# Designing a minibinder against bacterial thioredoxin

A tryptophan sits on a surface loop of bacterial thioredoxin, just ahead of the pair of cysteines this protein uses to reduce disulfides. A 91-residue helical minibinder is modelled against that site. The structures and outcomes described here are computed, so they are plausible predictions that no experiment has checked.

Target sequence: MSVFSITNNNYHEEVVASGKPVLLDFWAPWCGPCKKLSPVVDKIAEENPHIKVGKVNVEEQRELAEKFHIMSIPALVLMKEGKAVASSVGVKPQAAIEKMLNS

Starting binder: MSRRDRRELRRLLEELAELIAELNAADLRLSPELQREFLRVLRRYRRRIRDREVRSAIEEFAEALRNGEVEKVYQADYYLRMLYARAVEAQ

Modelled complex:
């Protein structure tokens, strides 16, 4: 499965030490727009097996949200070799997210 | 932030959570009626809260509502929740 829940405990192993690019999806249960973005992100994970998708619940992983300076959700952050290389905020169509992945 | 402001912010968030749930149930359609309910709650607490950052966040929330900018409503809600979480951690 290429979609994972990212927590403070597994962040280093699953994101920093990942051998693949990782697309982080910052979300919360009360966030209606996050629910609209979720199926788009899931489809990207299915169509792009060369990347990992990590979902970060900002209600449970507040330290991670602060580390990435997340000021609004939904937010996407593309990680390569442990570093953030691109980001977006808000609901985005699949094509826009795929463009970000190729950055 | 004072203890009193922290308590008022918690109560604001509790009322906003109910309205956010209504907005979620409406598939993110912000009816004039729901917009009025949001603005009434925000106005009440803006008068009670003295903390400058919280008051500014309330105004941004209200502006998003007046403009019908639903994604910005959720952004403003997230920011208020973040301000409260910071206040709890600082005590």
């Amino acid at each position: 499965m290429s979609v994972f829940s990212i927590t403070n405990n597994n962040y280093h192993e699953e994101v920093v030490a990942s051998g693949k690019p990782v697309l982080l999806d910052f979300w919360a249960p009360w966030c209606g727009p996050c629910k609209k973005l979720s199926p788009v992100v899931d489809k990207i994970a299915e169509e792009n097996p060369h990347i990992k998708v990590g979902k970060v619940n900002v209600e449970e992983q507040r330290e991670l949200a602060e580390k990435f300076h997340i000021m609004s959700i939904p937010a996407l952050v593309l990680m390569k070799e442990g570093k953030a290389v691109a980001s977006s905020v808000g609901v985005k169509p699949q094509a826009a997210i795929e463009k970000m992945l190729n950055s | 932030m004072s203890r009193r402001d922290r308590r008022e912010l918690r109560r604001l968030l509790e009322e906003l959570a109910e309205l956010i749930a209504e907005l979620n149930a409406a598939d993110l359609r912000l009816s004039p009626e729901l917009q009025r309910e949001f603005l009434r709650v925000l106005r009440r607490y803006r008068r009670r809260i003295r903390d400058r950052e919280v008051r500014s966040a309330i105004e941004e929330f209200a502006e998003a509502l007046r403009n019908g900018e639903v994604e910005k409503v959720y952004q403003a809600d997230y920011y208020l929740r973040m301000l409260y979480a910071r206040a709890v951690e600082a005590q």

At the start, the binder's fourth helix lies across the target's Trp30 and its loop from Ile70 to Ile73. The binder's Asn24 hydrogen-bonds to the backbone of target Trp30 and Gly32, and its Asp27 forms a salt bridge with target Lys36. Every swap is made in the binder, and each variant is compared with the current lead, initially the starting design.

## Variant 1: Arg81Phe

Arg81, on the fourth helix, rests against the target's Trp30. How does an aromatic ring fare in its place?

Prediction: The variant is far less likely to bind, by the model, which finds no reliable placement for it. Arginine's length or charge may matter more here than hydrophobic surface.

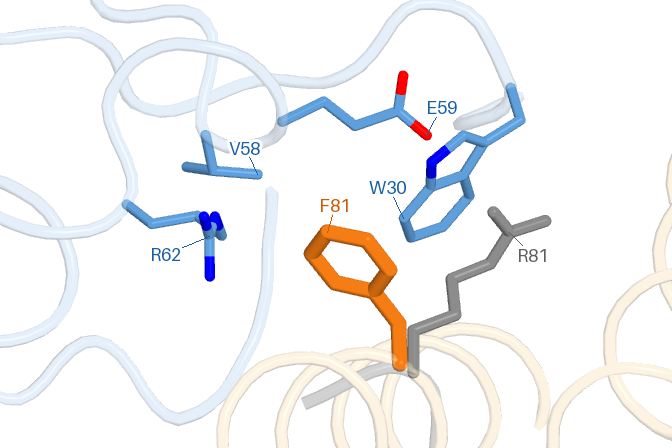
Arg81Phe near target Trp30, Val58, Glu59 and Arg62, with the old side chain gray, the new one orange and target residues blue. Dashes in these pictures mark polar contacts in a single prediction; the text follows the consensus of the predictions, so the two can differ.

## Variant 2: Tyr78Met

Tyr78, on the same helix, touches target Trp30, Val58 and Ile70 through Ile73, and hydrogen-bonds to the Ile70 backbone. What does a flexible methionine do there?

Prediction: Computed binding goes down. Met78 loses the hydrogen bond and the contacts with target Val58 and Met71, while binder Glu71 leaves target Val91. The slimmer side chain probably fills the pocket less completely.

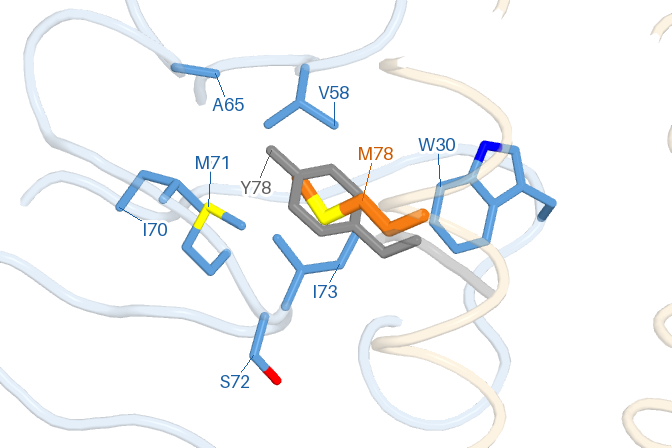
Tyr78Met among target Trp30, Val58 and Ile70 through Ile73.

## Variant 3: Glu71Lys/Tyr78Phe

Glu71, earlier in the fourth helix, touches target Val91, and Tyr78 bonds to the backbone of target Ile70. What follows from reversing the first residue's charge and removing the second's hydroxyl?

Prediction: The pair is predicted to weaken binding greatly, leaving the binder's position uncertain. This variant alone cannot apportion the loss between the swaps.

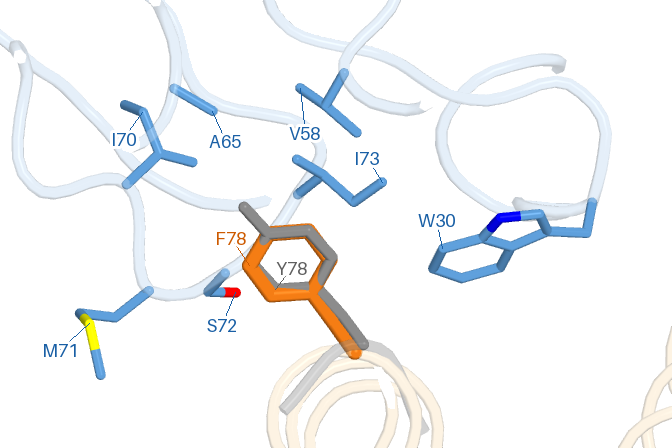
The Tyr78Phe swap among target Trp30, Val58 and Ile70 through Ile73.

## Variant 4: Arg81Gln

Glutamine is polar like Arg81, but shorter and neutral. How does it serve beside target Trp30?

Prediction: The variant is predicted to bind much worse. Gln81 still touches Trp30, and binder Glu71 even gains contact with target Pro33, so the contacts do not explain the drop. The missing positive charge is a possible cause.

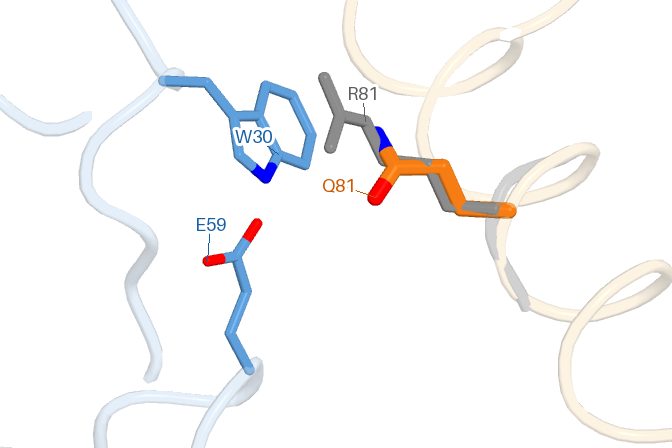
Arg81Gln beside target Trp30 and Glu59.

## Variant 5: Arg81Trp

What happens when Arg81's contact with target Trp30 is left to another tryptophan?

Prediction: The variant underperforms badly in silico. Trp81 lies against target Glu59 and Arg62 instead of Trp30, and binder Met82 loses target Met71. All three replacements remove a positive charge near the acidic Glu59, which may be their shared weakness.

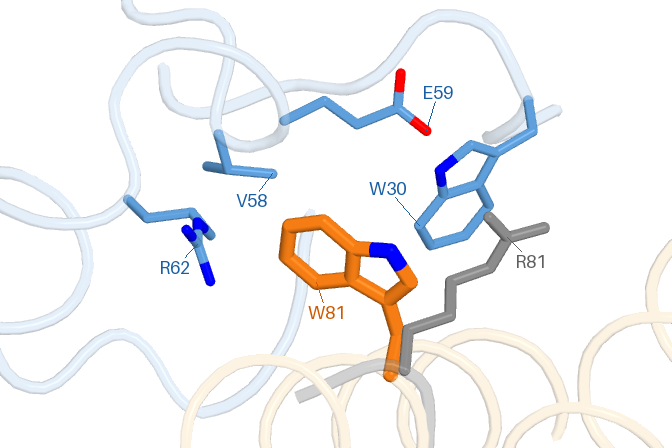
Arg81Trp near target Trp30, Val58, Glu59 and Arg62.

## Variant 6: Leu28Phe/Glu71Met

Leu28, in the loop after the first helix, covers target Gly32, Pro33 and Lys36, while Glu71 meets target Val91. How do a bulkier residue at 28 and a nonpolar one at 71 fare?

Prediction: Computed binding falls sharply, and no dependable complex emerges. Crowding by the ring or loss of the carboxylate could be responsible.

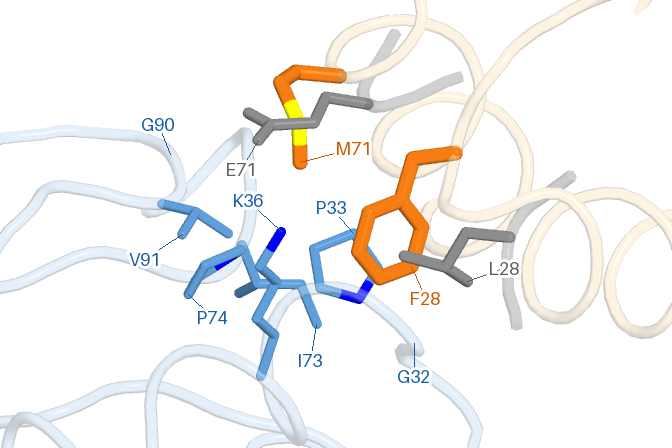
Leu28Phe/Glu71Met near target Gly32, Pro33, Lys36 and Val91.

## Variant 7: Ile20Ala/Tyr78Lys

Ile20, on the first helix, only grazes target Trp30, whereas Tyr78 fills the pocket between that residue and target Ile70. What comes of trimming one and charging the other?

Prediction: By the model, binding becomes far less likely, with no settled arrangement. A charge in a largely nonpolar pocket is probably costly, though Ala20 may also contribute.

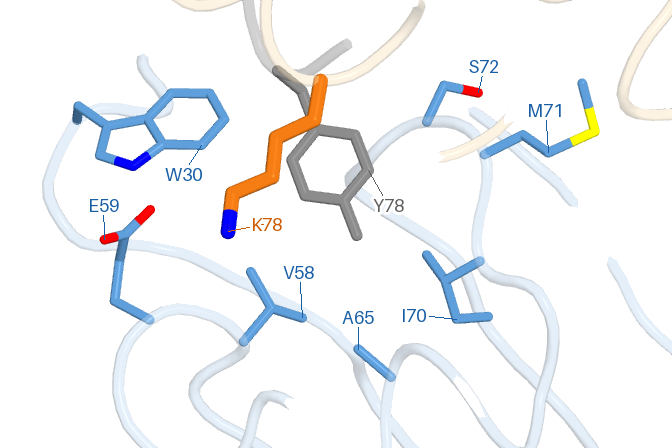
The Tyr78Lys swap near target Trp30, Val58, Ile70 and Met71.

## Variant 8: Ala26Ser/Leu28Gly

Ala26, on the first helix, has no lasting contact with the target, and Leu28 lies over target Gly32, Pro33 and Lys36. What do serine and glycine do here?

Prediction: This variant is predicted to bind far worse and cannot be placed with confidence. Glycine removes the leucine's packing and may loosen the loop, although the serine's share is unknown.

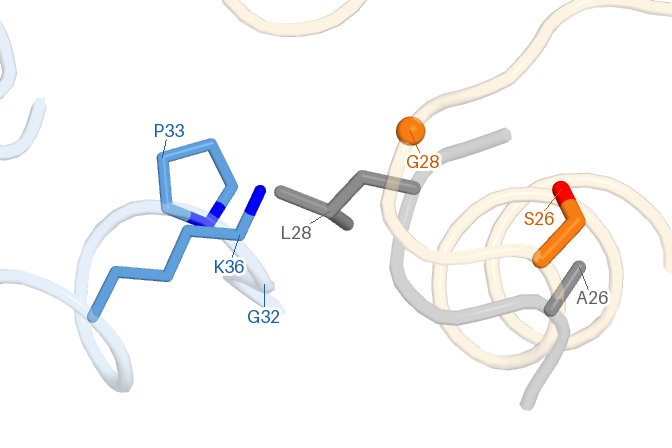
Ala26Ser/Leu28Gly near target Gly32, Pro33 and Lys36.

## Variant 9: Arg81Phe/Glu89Phe

Arg81 touches target Trp30, and Glu89, near the end of the fourth helix, sits close to the like-charged target Glu66. What if both become phenylalanine?

Prediction: Computed binding drops steeply, again without a trustworthy complex. Arg81Phe does this alone, so any relief of repulsion at 89 is not enough to compensate.

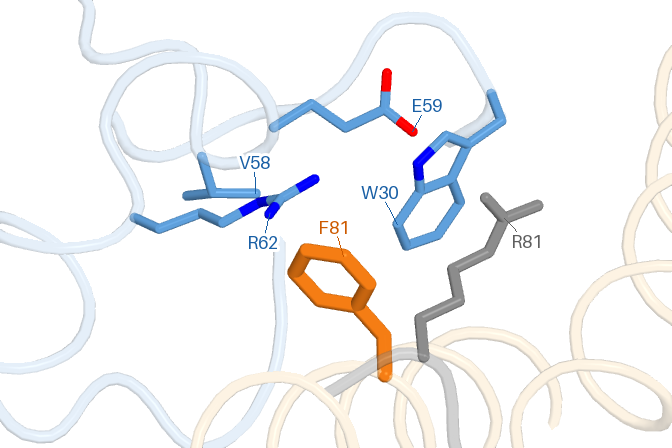
The Arg81Phe swap near target Trp30, Val58, Glu59 and Arg62.

## Variant 10: Met82Leu/Glu89Asp

Met82, on the fourth helix, rests on target Met71, and Glu89 faces target Glu66. How do a branched side chain and a shorter acid compare?

Prediction: The pair is predicted to strengthen binding, and this variant becomes the current lead. Leu82 keeps the Met71 contact, while Asp89 stays clear of the target. Less repulsion, a less flexible side chain at 82, or both could explain the gain.

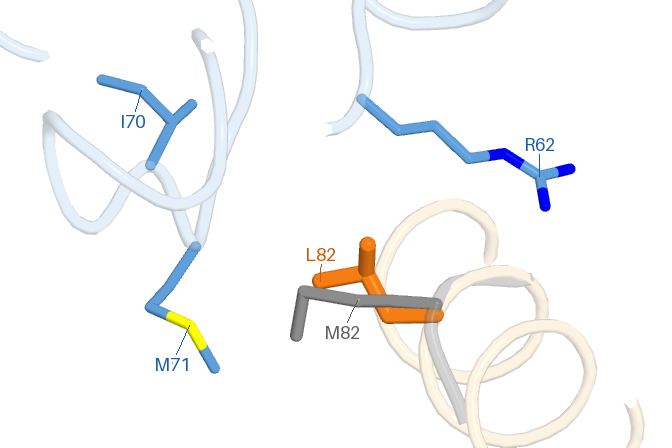
The Met82Leu swap near target Arg62, Ile70 and Met71.

## Variant 11: Gln75Asn

Gln75, on the fourth helix, leans on target Ser72. What does shortening it by one carbon do?

Prediction: Computed binding is about the same, and the swap is not kept. Asn75 hydrogen-bonds to target Ser72 and the Ile73 backbone, but binder Tyr78 loses touch with Ser72. The new bonds may only repay the cost of displacing water.

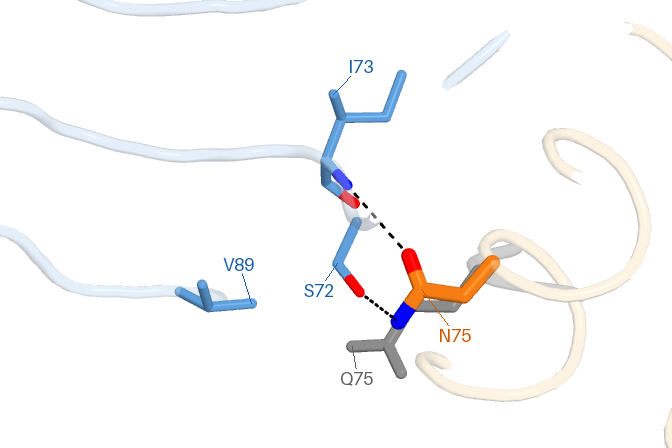
Gln75Asn beside target Ser72, Ile73 and Val89.

## Variant 12: Gln75Asn/Tyr79Lys

Gln75 touches target Ser72, and Tyr79, a helical turn later, touches target Met71. What happens when the asparagine comes with a lysine at 79?

Prediction: The variant outperforms the current lead in silico and replaces it, carrying both swaps forward. Asn75 touches Ser72 and bonds to the target's Ile73 backbone, while Lys79 makes no persistent contact. Since Asn75 alone changes little, Lys79 probably contributes, by itself or in combination. The contacts do not show how.

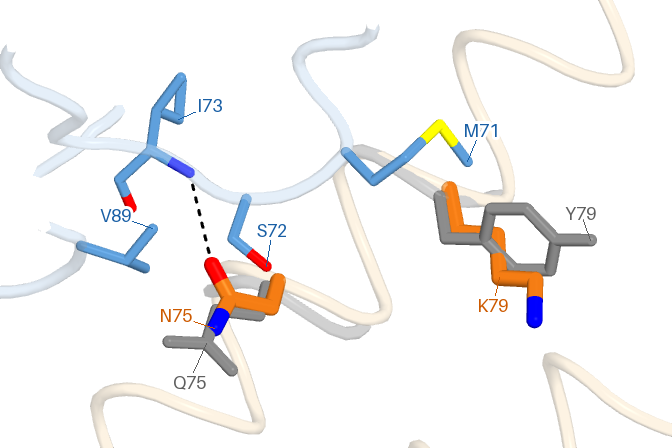
Gln75Asn/Tyr79Lys near target Met71, Ser72 and Ile73.

## Variant 13: Tyr78Phe

In the current lead, Tyr78 contacts target Trp30, Val58, Ile70, Met71 and Ile73, without its earlier hydrogen bond. What does removing only the hydroxyl do?

Prediction: The variant is less likely to bind, by the model. Phe78 keeps those contacts and adds target Ser72, so lost packing is no explanation. The hydroxyl may still suit the polar backbone nearby.

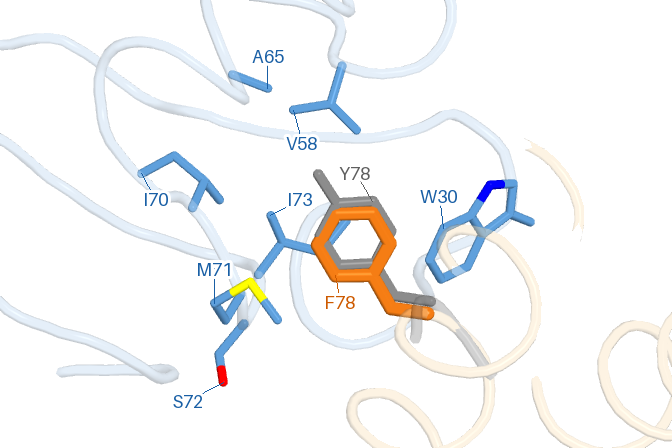
Tyr78Phe among target Trp30, Val58 and Ile70 through Ile73.

## Variant 14: Ala85Pro

Ala85, late in the fourth helix, touches target Arg62. How does proline fare there?

Prediction: The swap is predicted to weaken binding. Pro85 loses the contact, binder Arg86 comes up against the like-charged Arg62, and binder Glu71 loses a hydrogen bond to the backbone of target Val91. Proline probably distorts the helix.

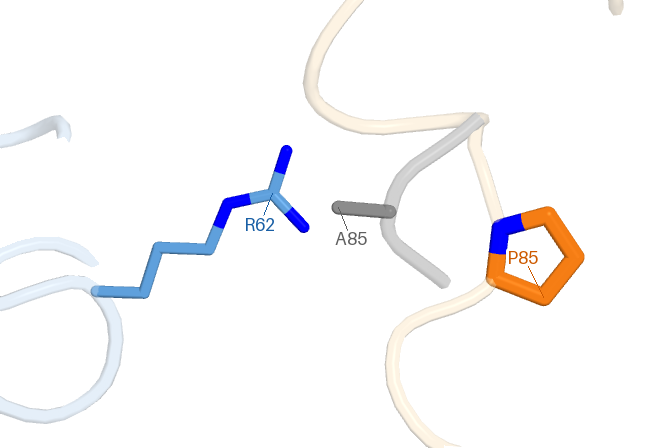
Ala85Pro beside target Arg62.

## Variant 15: Leu82Ile

Leu82 sits against target Met71. What changes when its branch moves closer to the backbone?

Prediction: The variant is predicted to bind about equally well, so leucine stays. Ile82 only brushes target Ile70 and Met71, which suggests that snug packing here is not essential.

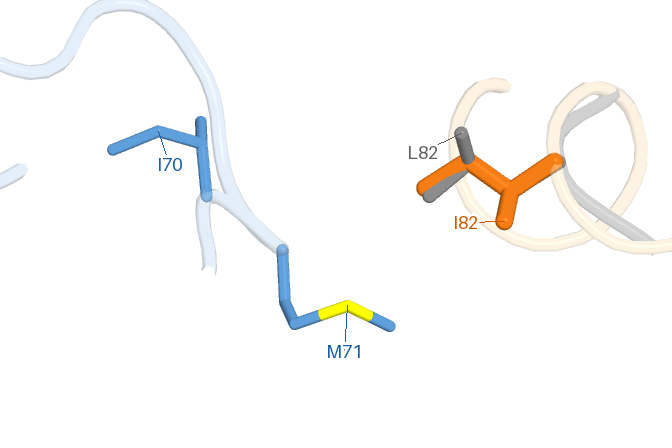
Leu82Ile beside target Ile70 and Met71.

## Variant 16: Ala85Asp

What does an acid do in place of Ala85, next to the target's positively charged Arg62?

Prediction: Computed binding hardly moves, and alanine is retained. Asp85 keeps the contact and adds a salt bridge with Arg62. Desolvation and aspartate's poor helix-forming tendency may cancel the benefit.

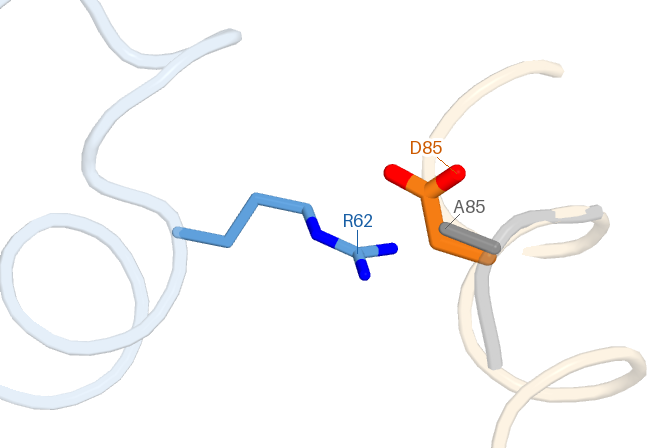
Ala85Asp beside target Arg62.

## Variant 17: Asp77Phe

Asp77, on the fourth helix, makes only slight contact with target Trp30. How does an aromatic ring fare at this position?

Prediction: Computed binding goes up, and the variant becomes the current lead. Phe77 settles against Trp30, probably covering nonpolar surface that a small acid leaves exposed.

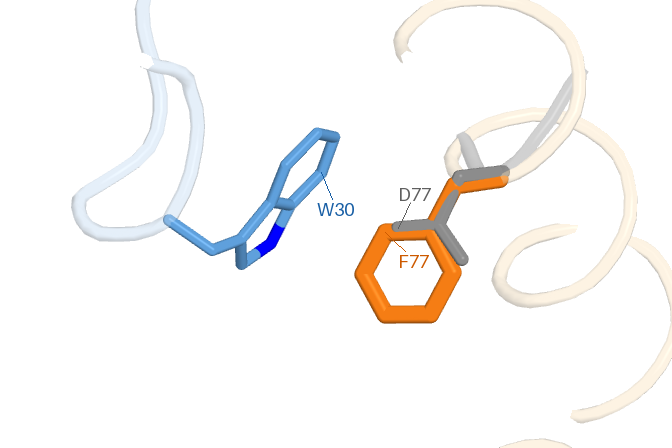
Asp77Phe beside target Trp30.

## What this target wants

Variant 17 is the best design overall, carrying Gln75Asn/Asp77Phe/Tyr79Lys/Met82Leu/Glu89Asp. It is predicted to bind far better than the starting design, with a confidently modelled interface.

Final binder: MSRRDRRELRRLLEELAELIAELNAADLRLSPELQREFLRVLRRYRRRIRDREVRSAIEEFAEALRNGEVEKVYNAFYKLRLLYARAVDAQ

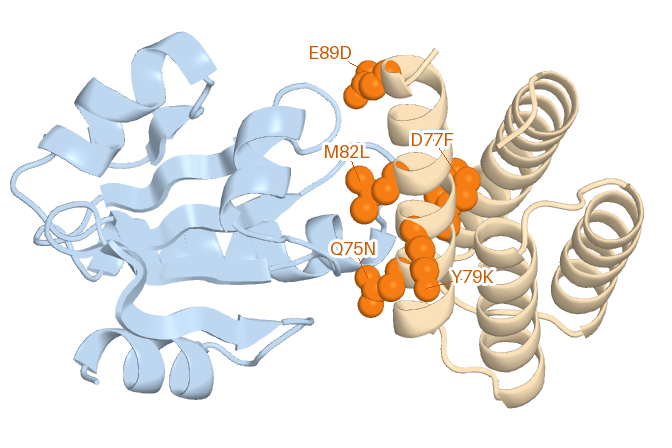
The final complex, with the target pale blue, the binder pale orange and the side chains that differ from the start as orange spheres.

The predictions favor surrounding target Trp30 with the binder's aromatic Tyr74, Phe77 and Tyr78, together with Arg81, which in the final model also forms a salt bridge with target Glu59. Tyrosine is preferred at 78, even over phenylalanine, and arginine at 81 over every neutral replacement tried.

Around this core, binder Leu28 covers target Gly32 and Pro33, and Leu82 meets target Met71, though isoleucine serves about as well at 82. Binder Asn24, Glu71 and Asn75 hydrogen-bond to the target's backbone, and Asp27 pairs with target Lys36. Positions 24, 27 and 74 are never varied, and 28 and 71 only in paired swaps, so their needs are less certain. The lysine at 79 and shorter acid at 89 are favored in their pairs, without steady target contact.

The predictions argue against replacing Tyr78 or Arg81, putting proline at 85, and assuming that an extra hydrogen bond or salt bridge is a gain in itself.